# Reading substitutions in a minibinder against a 2'-5' RNA ligase family protein

The target is a 2'-5' RNA ligase family protein from Bacteroidota.

Target sequence: MNNAATHSMFYIAVLCPPEIDNKIQAHKVWMRERFACTVAMKSPAHITLIPPFWLANEREQILINTLHSLNTSVQSFTIQLKNFSHFSNKVIFAAVEENHVLGSLRKATEDHFITVFHDSIKPDDRPFHPHVTIANRDIKPGDFNKAWAHFEKLDYEQSFPASKISLLKLSPAKWNVIAEQTF

Starting binder sequence: SAFKREAKSLPAAVRASDDEAVLQQLYARLNRFIERFSKNGFNGLTEDDLEEVEDAMAEAMRKIKRLQQ

Predicted structure:
């Protein structure tokens, strides 16, 4: 039908566990209350492996099956968050310490999904800078310095075991986990 | 870039329109945008740009359905 929605939007990520998610969501709430930042509120706390893409609705089950067929040599590993950082004046995030295993996981995941969905998922040639977003490109230009001054002086360290990859689907105003695969 | 400007202008045009013919045209343009993104990748676009386009797709469909009642 010419007027029917034909695509949905997805991304693939490592989710933070509940304790870390709770802390990250509290930071997002602080940004919303002080600076009206709401974009990051749509997602659970996560580290992106494959950024958002569209896929035809009839291929959603194939996407789920592709996640479940992921076979990587990566074993469970520890991700460490340390302090906050930013990309330009646009994004504030909890920083992920350098992690070669996470980089290998991202590359393996990307290659696996591109093999099946090369028309919908392209290699992301941007440098891999894993991070857990707190505010995402909705910080007014006059607000950034005030927001960053708050986060710059906070000391934050937490780690968690990474053992699964999650597939998220966008519904109105919220990203929902629709499938997961343990590695 | 023209791609980046279109990511902003199409959602704005959907919000501004209550004309079914215009909305049908905008919906078709949003679908072509999605196809170009799938072929070309981000190319200066942000994740917010993509989410705004997806929200505009949904809004255009809602408006078209109301107008066809």
């Amino acid at each position: 039908m010419n007027n029917a929605a034909t695509h949905s939007m997805f991304y693939i990520a490592v989710l933070c566990p509940p304790e870390i998610d709770n802390k990250i969501q509290a930071h997002k709430v602080w940004m919303r209350e002080r600076f009206a930042c709401t974009v990051a509120m749509k997602s659970p706390a996560h580290i992106t492996l494959i950024p958002p893409f569209w896929l035809a609705n009839e291929r959603e089950q194939i996407l789920i099956n592709t996640l479940h067929s992921l076979n990587t040599s990566v074993q469970s590993f520890t991700i460490q968050l340390k302090n906050f950082s930013h990309f330009s004046n646009k994004v504030i995030f909890a920083a992920v310490e350098e992690n070669h295993v996470l980089g290998s996981l991202r590359k393996a995941t990307e290659d696996h999904f591109i093999t099946v969905f090369h028309d919908s998922i392209k290699p992301d040639d941007r440098p891999f800078h894993p991070h857990v977003t707190i505010a995402n490109r909705d910080i007014k230009p006059g607000d950034f310095n005030k927001a960053w001054a708050h986060f710059e002086k906070l000391d934050y360290e937490q780690s968690f075991p990474a053992s699964k990859i999650s597939l998220l689907k966008l519904s109105p105003a919220k990203w929902n986990v629709i499938a997961e695969q343990t590695f | 870039s023209a791609f980046k400007r279109e990511a902003k202008s199409l959602p704005a045009a959907v919000r501004a329109s209550d004309d079914e013919a215009v909305l049908q045209q905008l919906y078709a343009r949003l679908n072509r945008f999605i196809e170009r993104f799938s072929k070309n990748g981000f190319n200066g676009l942000t994740e917010d740009d993509l989410e705004e386009v997806e929200d505009a797709m949904a809004e255009a469909m809602r408006k078209i359905k109301r107008l066809q009642q």

Every structure and binding outcome here comes from computation rather than experiment.

## Trial 1: lysine 39 to isoleucine

Does changing lysine 39 to isoleucine, in the binder's second helix, make it stickier to the target?

Prediction: No, far less sticky.

Binder Lys39 only grazes target Asp119 and Lys122, yet with isoleucine the binder has no reliably modelled placement. Such light contacts do not explain so large a loss, though a flexible, charged side chain may suit this spot better than a branched, nonpolar one. The starting design stays.

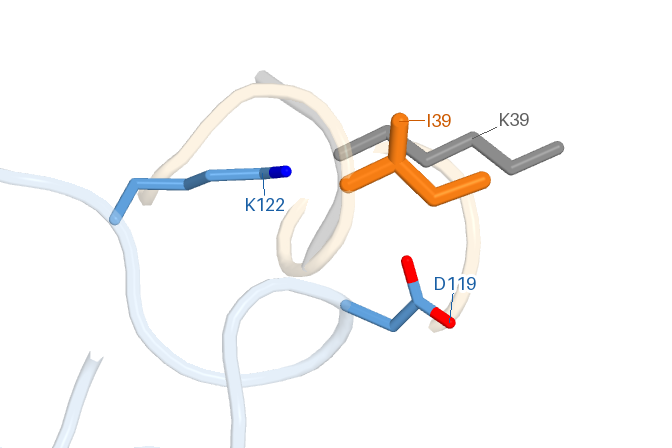
Lysine 39 to isoleucine, laid onto the earlier pose, with the old side chain in gray, the new one in orange, and target Asp119 and Lys122 in blue. These views use one predicted model apiece and draw its polar contacts as dashes; the description keeps to bonds found in a majority of the models.

## Trial 2: lysine 39 to valine and aspartate 48 to lysine

Does pairing lysine 39 to valine with aspartate 48 to lysine, in the third helix, reduce the binder's affinity?

Prediction: Yes, it reduces it.

Binder Asp48 rests against target Arg137, so a lysine there could bring two positive charges together, while valine again puts a branched, nonpolar group at position 39. The variant's binding geometry is uncertain and either substitution could be responsible. Neither is kept.

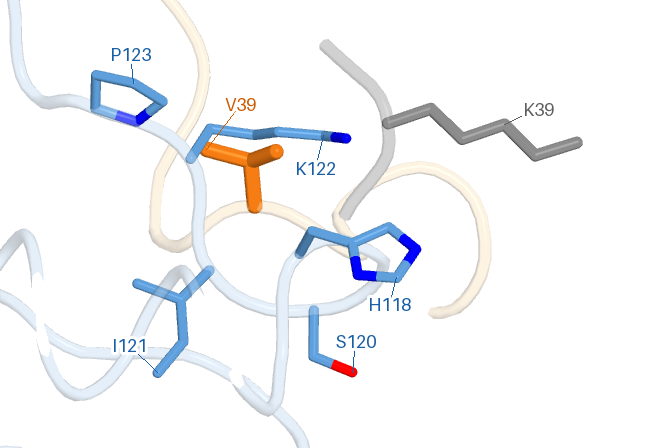
Lysine 39 to valine, laid onto the earlier pose, near target His118, Ser120, Ile121, Lys122 and Pro123.

## Trial 3: serine 38 to glutamine and phenylalanine 42 to serine

How does binding change with serine 38 to glutamine, in the second helix, and phenylalanine 42 to serine, in the following loop?

Prediction: The pair erodes binding severely.

Beforehand, binder Ser38 lightly touches target Trp54, Asp119, Ser120 and Lys122, and binder Phe42 lies against target Pro51 and Arg126. Afterward, no convincing complex emerges. Glutamine may crowd a small space, or serine may give up useful packing, but the trial cannot separate the two. Both are dropped.

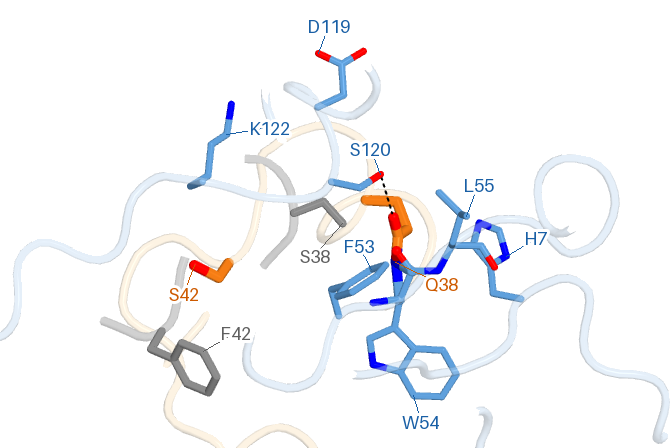
Serine 38 to glutamine and phenylalanine 42 to serine, with target residues including His7, Trp54, Asp119, Ser120 and Lys122.

## Trial 4: glutamate 51 to glutamine and glutamate 54 to isoleucine

Does the binder gain or lose affinity with glutamate 51 to glutamine and glutamate 54 to isoleucine, both in the third helix?

Prediction: It loses a great deal of affinity.

Binder Glu51 forms a salt bridge with target Lys42. Binder Glu54 contacts target Met9 and Leu170 and hydrogen-bonds to target Trp54. Glutamine lacks the charge for that bridge, and isoleucine's side chain cannot hydrogen-bond. Either loss might explain why the variant cannot be placed with confidence, and it is set aside.

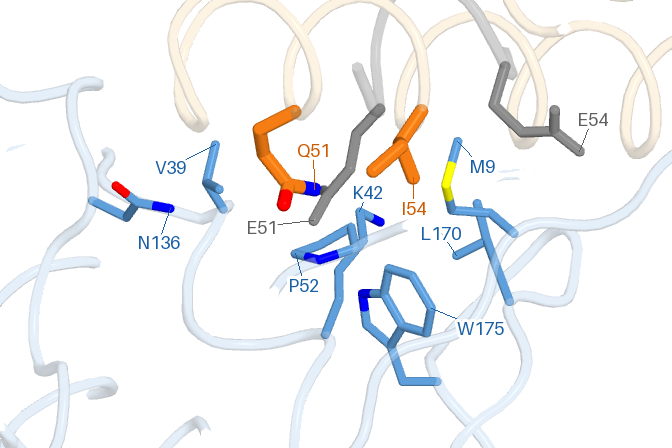
Glutamate 51 to glutamine and glutamate 54 to isoleucine, with target residues including Met9, Lys42, Pro52 and Leu170.

## Trial 5: glutamate 51 to aspartate

Does changing only glutamate 51 to aspartate make this a weaker binder?

Prediction: Yes, much weaker.

Aspartate keeps the charge that pairs with target Lys42 but is one carbon shorter, and the variant has no dependable bound arrangement. It may reach the lysine poorly while offering little packing in exchange. The starting design remains the best design so far.

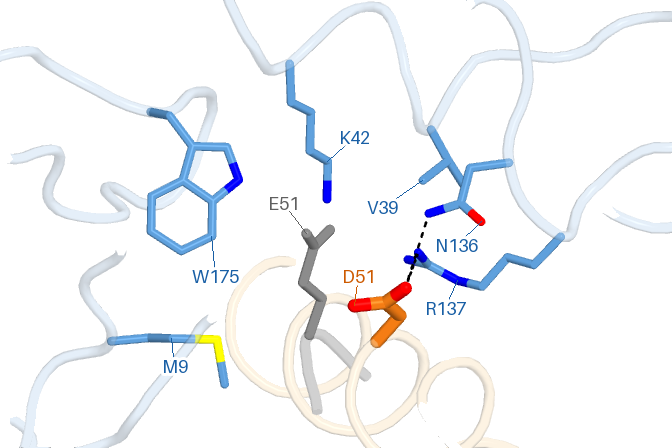
Glutamate 51 to aspartate, with target residues including Met9, Lys42, Arg137 and Trp175.

## Trial 6: glutamate 51 to phenylalanine

Does changing glutamate 51 to phenylalanine make the binder stickier?

Prediction: Yes, far stickier.

The salt bridge to target Lys42 gives way to a ring nestled against target Met9, Pro52, Arg137 and Trp175. Covering this largely nonpolar patch is probably worth more than the charge pair.

The whole binder also shifts. Its Asn31 gains hydrogen bonds to target Thr6, and its Glu35 meets target His7, while its Phe42 leaves target Pro51 and Arg126 and its Asp55 loses a salt bridge to target Lys42. This variant becomes the best design so far.

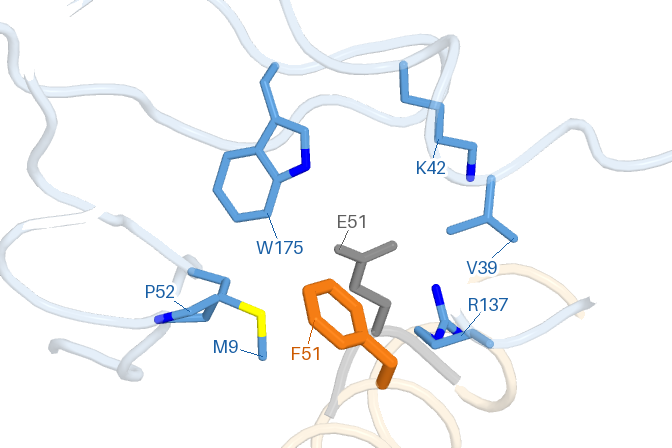
Glutamate 51 to phenylalanine, among target Met9, Val39, Lys42, Pro52, Arg137 and Trp175.

## Trial 7: isoleucine 34 to phenylalanine

Does changing isoleucine 34 to phenylalanine, in the second helix, reduce affinity?

Prediction: Yes, it reduces it sharply.

Binder Ile34 fits against target His7 and Trp54, whereas the variant finds no clear position on the target. Both side chains are hydrophobic, so the likely problem is the ring's size or shape. Ile34 stays.

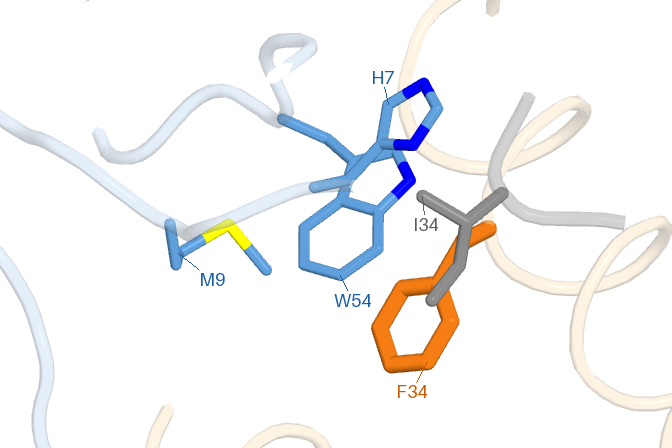
Isoleucine 34 to phenylalanine, beside target His7, Met9 and Trp54.

## Trial 8: phenylalanine 51 to serine

What does changing phenylalanine 51 to serine do to binding?

Prediction: It greatly erodes binding.

Serine is small and polar, presumably unable to replace the ring's packing against target Met9, Pro52, Arg137 and Trp175. No trustworthy complex is modelled, and Phe51 is retained.

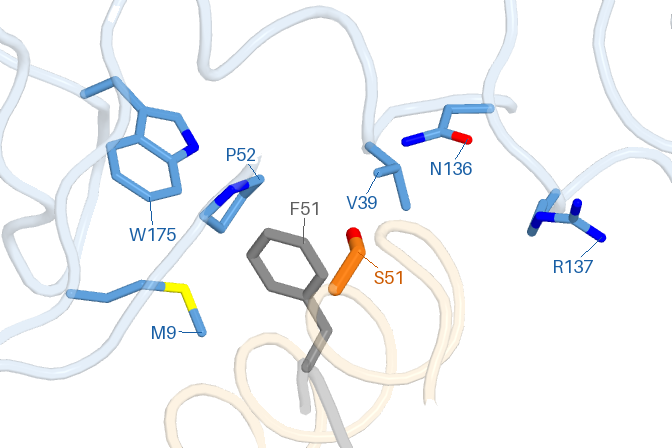
Phenylalanine 51 to serine, with target residues including Met9, Pro52, Arg137 and Trp175.

## Trial 9: methionine 57 to arginine

Does the binder gain or lose affinity with methionine 57 to arginine, in the third helix?

Prediction: It gains affinity.

Binder Met57 leans on target Ala5; arginine instead hydrogen-bonds to the backbone of target His7. Binder Ser38 also gains a hydrogen bond to target Ser120, while binder Tyr27 and Asn31 give up some contacts around target Ala4 and Ala5. A long hydrogen-bond donor seems well suited to this accessible stretch of backbone. Arg57 is carried forward.

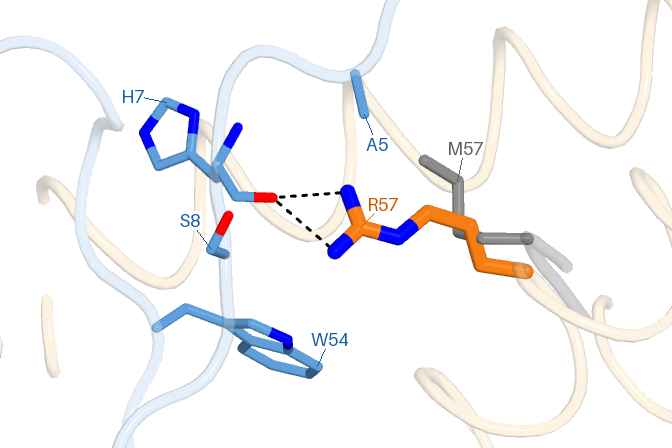
Methionine 57 to arginine, near target Ala5, His7, Ser8 and Trp54.

## Trial 10: glycine 41 to alanine and phenylalanine 42 to asparagine

Do the loop substitutions glycine 41 to alanine and phenylalanine 42 to asparagine make a weaker binder?

Prediction: No, a stronger one.

The backbone of binder Gly41 hydrogen-bonds to target Asp119 and Lys122. Ala41 keeps the first bond and adds packing against target Ser120. Binder Asn42 now supplies a backbone hydrogen bond to target Lys122, which Phe42 only brushed, and binder Ser38 switches its hydrogen bond from target Ser120 to His7. The loop may sit more snugly, though neither substitution can be credited alone. Both join the best design so far.

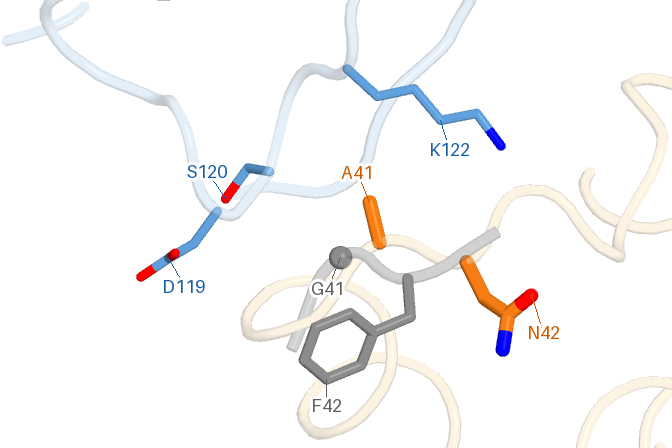
Glycine 41 to alanine and phenylalanine 42 to asparagine, beside target Asp119, Ser120 and Lys122.

## Trial 11: phenylalanine 51 to leucine

Does changing phenylalanine 51 to leucine make the binder stickier?

Prediction: No, about equally sticky.

Leucine keeps the contacts with target Met9, Pro52 and Arg137 but misses Trp175. Target Arg137 also picks up packing from binder Asp48 and a salt bridge from binder Glu52, which may compensate. Hydrophobic bulk appears to matter more here than aromaticity. With no clear gain, Phe51 stays.

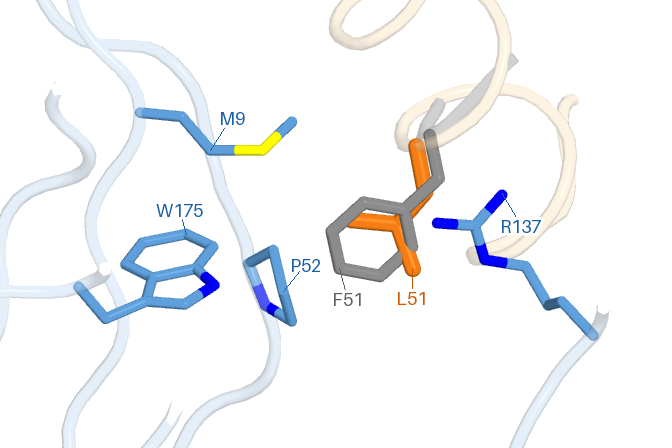
Phenylalanine 51 to leucine, among target Met9, Pro52, Arg137 and Trp175.

## Trial 12: asparagine 42 to phenylalanine and phenylalanine 51 to serine

Does combining asparagine 42 to phenylalanine with phenylalanine 51 to serine reduce affinity?

Prediction: Yes, it reduces it.

Binder position 42 trades its backbone hydrogen bond to target Lys122 for packing, and Ser51 keeps only a faint touch on target Arg137. Binder Glu47 moves from target Pro52 to a salt bridge with target Arg126, and binder Asp48 meets target Arg137. Trial 8 points to serine as a likely cause, although the loop's share is unknown. Neither substitution is kept.

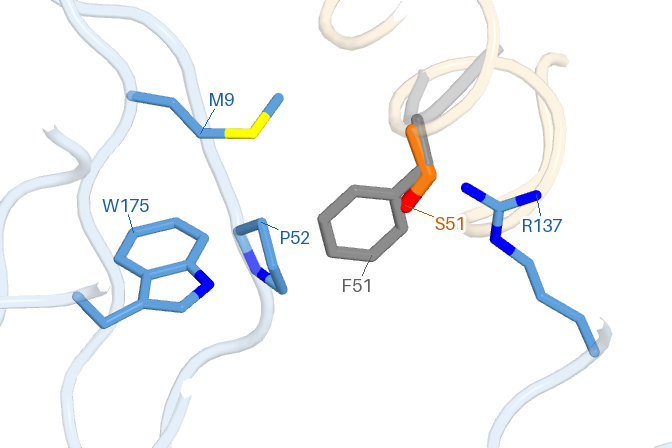
Phenylalanine 51 to serine, near target Met9, Pro52, Arg137 and Trp175.

## Trial 13: isoleucine 34 to arginine

How does changing isoleucine 34 to arginine affect binding?

Prediction: It erodes binding heavily.

A long, charged side chain replaces the compact one lying against target His7 and Trp54, and the binder's placement becomes uncertain. Together with trial 7, this suggests a close fit that tolerates larger residues poorly. Ile34 remains.

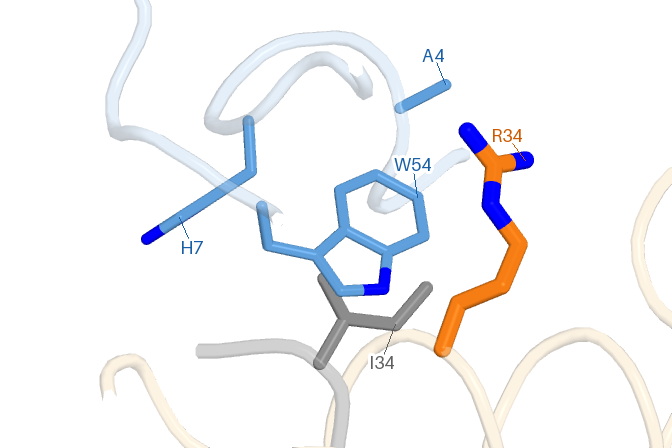
Isoleucine 34 to arginine, near target Ala4, His7 and Trp54.

## Trial 14: valine 53 to aspartate

Is affinity gained or lost with valine 53 to aspartate, in the third helix?

Prediction: Much affinity is lost.

Binder Val53 is one of several nonpolar residues around target Trp54, and no credible complex is modelled with aspartate in its place. Burying a carboxylate against that ring would probably strip away its water with little in return. Val53 stays.

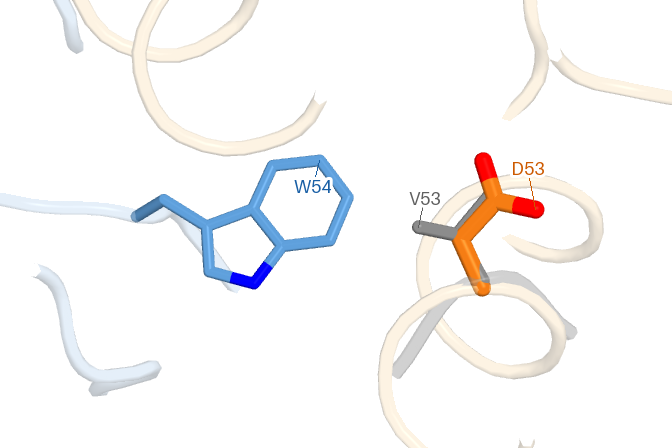
Valine 53 to aspartate, laid onto the earlier pose beside target Trp54.

## Trial 15: leucine 50 to valine

Does changing leucine 50 to valine, also in the third helix, make a weaker binder?

Prediction: Yes, weaker.

Both side chains touch target Trp54, but with valine, binder Glu47 loses target Pro52 and binder Phe51 loses target Trp175. The shorter residue may alter how the helix sits, at its neighbours' expense. Leu50 is kept.

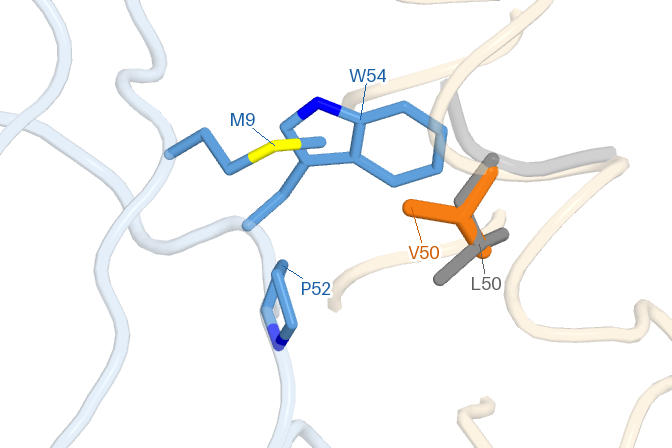
Leucine 50 to valine, near target Met9, Pro52 and Trp54.

## Trial 16: asparagine 43 to phenylalanine

Does changing asparagine 43 to phenylalanine, in the loop, make the binder stickier?

Prediction: No, about as sticky as before.

Binder Asn43 rests on target Lys122, while phenylalanine makes no consistent contact with the target. The original contact therefore seems to contribute little. The best design so far is unchanged.

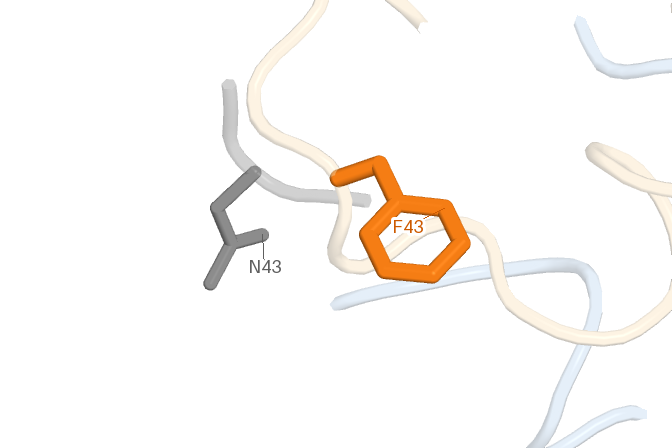
Asparagine 43 to phenylalanine, with the old binder laid onto the new pose and no target residue close enough to be drawn.

## Trial 17: asparagine 31 to tyrosine

Does changing asparagine 31 to tyrosine, in the second helix, reduce affinity?

Prediction: Yes, by a wide margin.

Binder Asn31 touches target Ala5, whereas tyrosine packs against and hydrogen-bonds to target Thr6. Binder Asn40 gains a backbone hydrogen bond with target Asp119, and binder Gln24 loses one to target Asn3. These exchanges do not account for so large a drop. Asn31 stays.

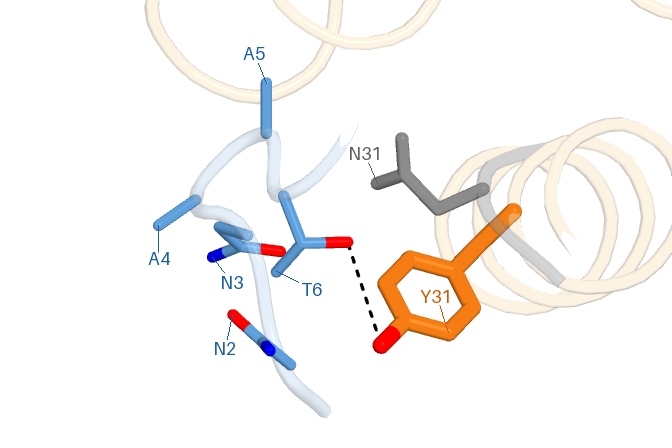
Asparagine 31 to tyrosine, beside target Asn2, Asn3, Ala4, Ala5 and Thr6.

## The best design overall

The design from trial 10 is the best overall and is predicted to bind far better than the start. It carries glycine 41 to alanine, phenylalanine 42 to asparagine, glutamate 51 to phenylalanine and methionine 57 to arginine, and its interface is modelled with confidence.

Final binder sequence: SAFKREAKSLPAAVRASDDEAVLQQLYARLNRFIERFSKNANNGLTEDDLFEVEDARAEAMRKIKRLQQ

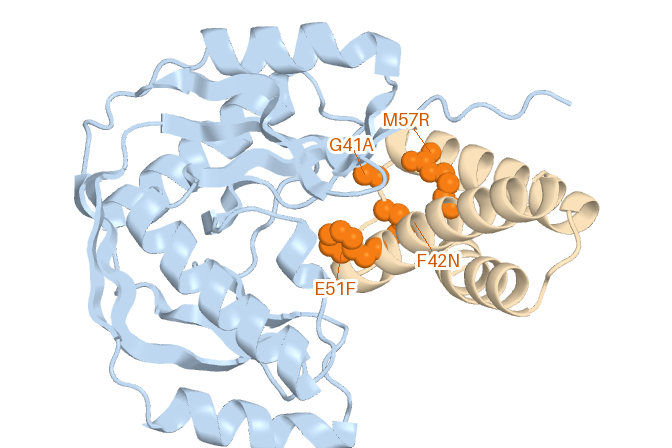
The whole final complex, with the target in pale blue, the binder in pale orange and the side chains that differ from the start as orange spheres.

## What this target wants from a binder

The predictions favor a close-fitting, nonpolar cradle for target Trp54, formed by binder Phe33, Ile34, Phe37, Leu50 and Val53, with a hydrogen bond from binder Glu54. They disfavor a charge at 34 or 53, an aromatic ring at 34 and the shorter valine at 50.

At binder position 51, they favor a sizeable hydrophobic side chain, phenylalanine or leucine, over target Met9, Pro52 and Arg137. Glutamate, aspartate and serine all fare much worse, even though glutamate can form a salt bridge.

Around this core, they favor hydrogen bonds involving backbone: binder Arg57 reaching target His7, and the binder's Ala41 and Asn42 pair lying along target Asp119, Ser120 and Lys122. Binder position 43 appears tolerant. Tyrosine at 31 and isoleucine at 39 are best avoided, since both lower predicted binding sharply for reasons the contacts leave unclear.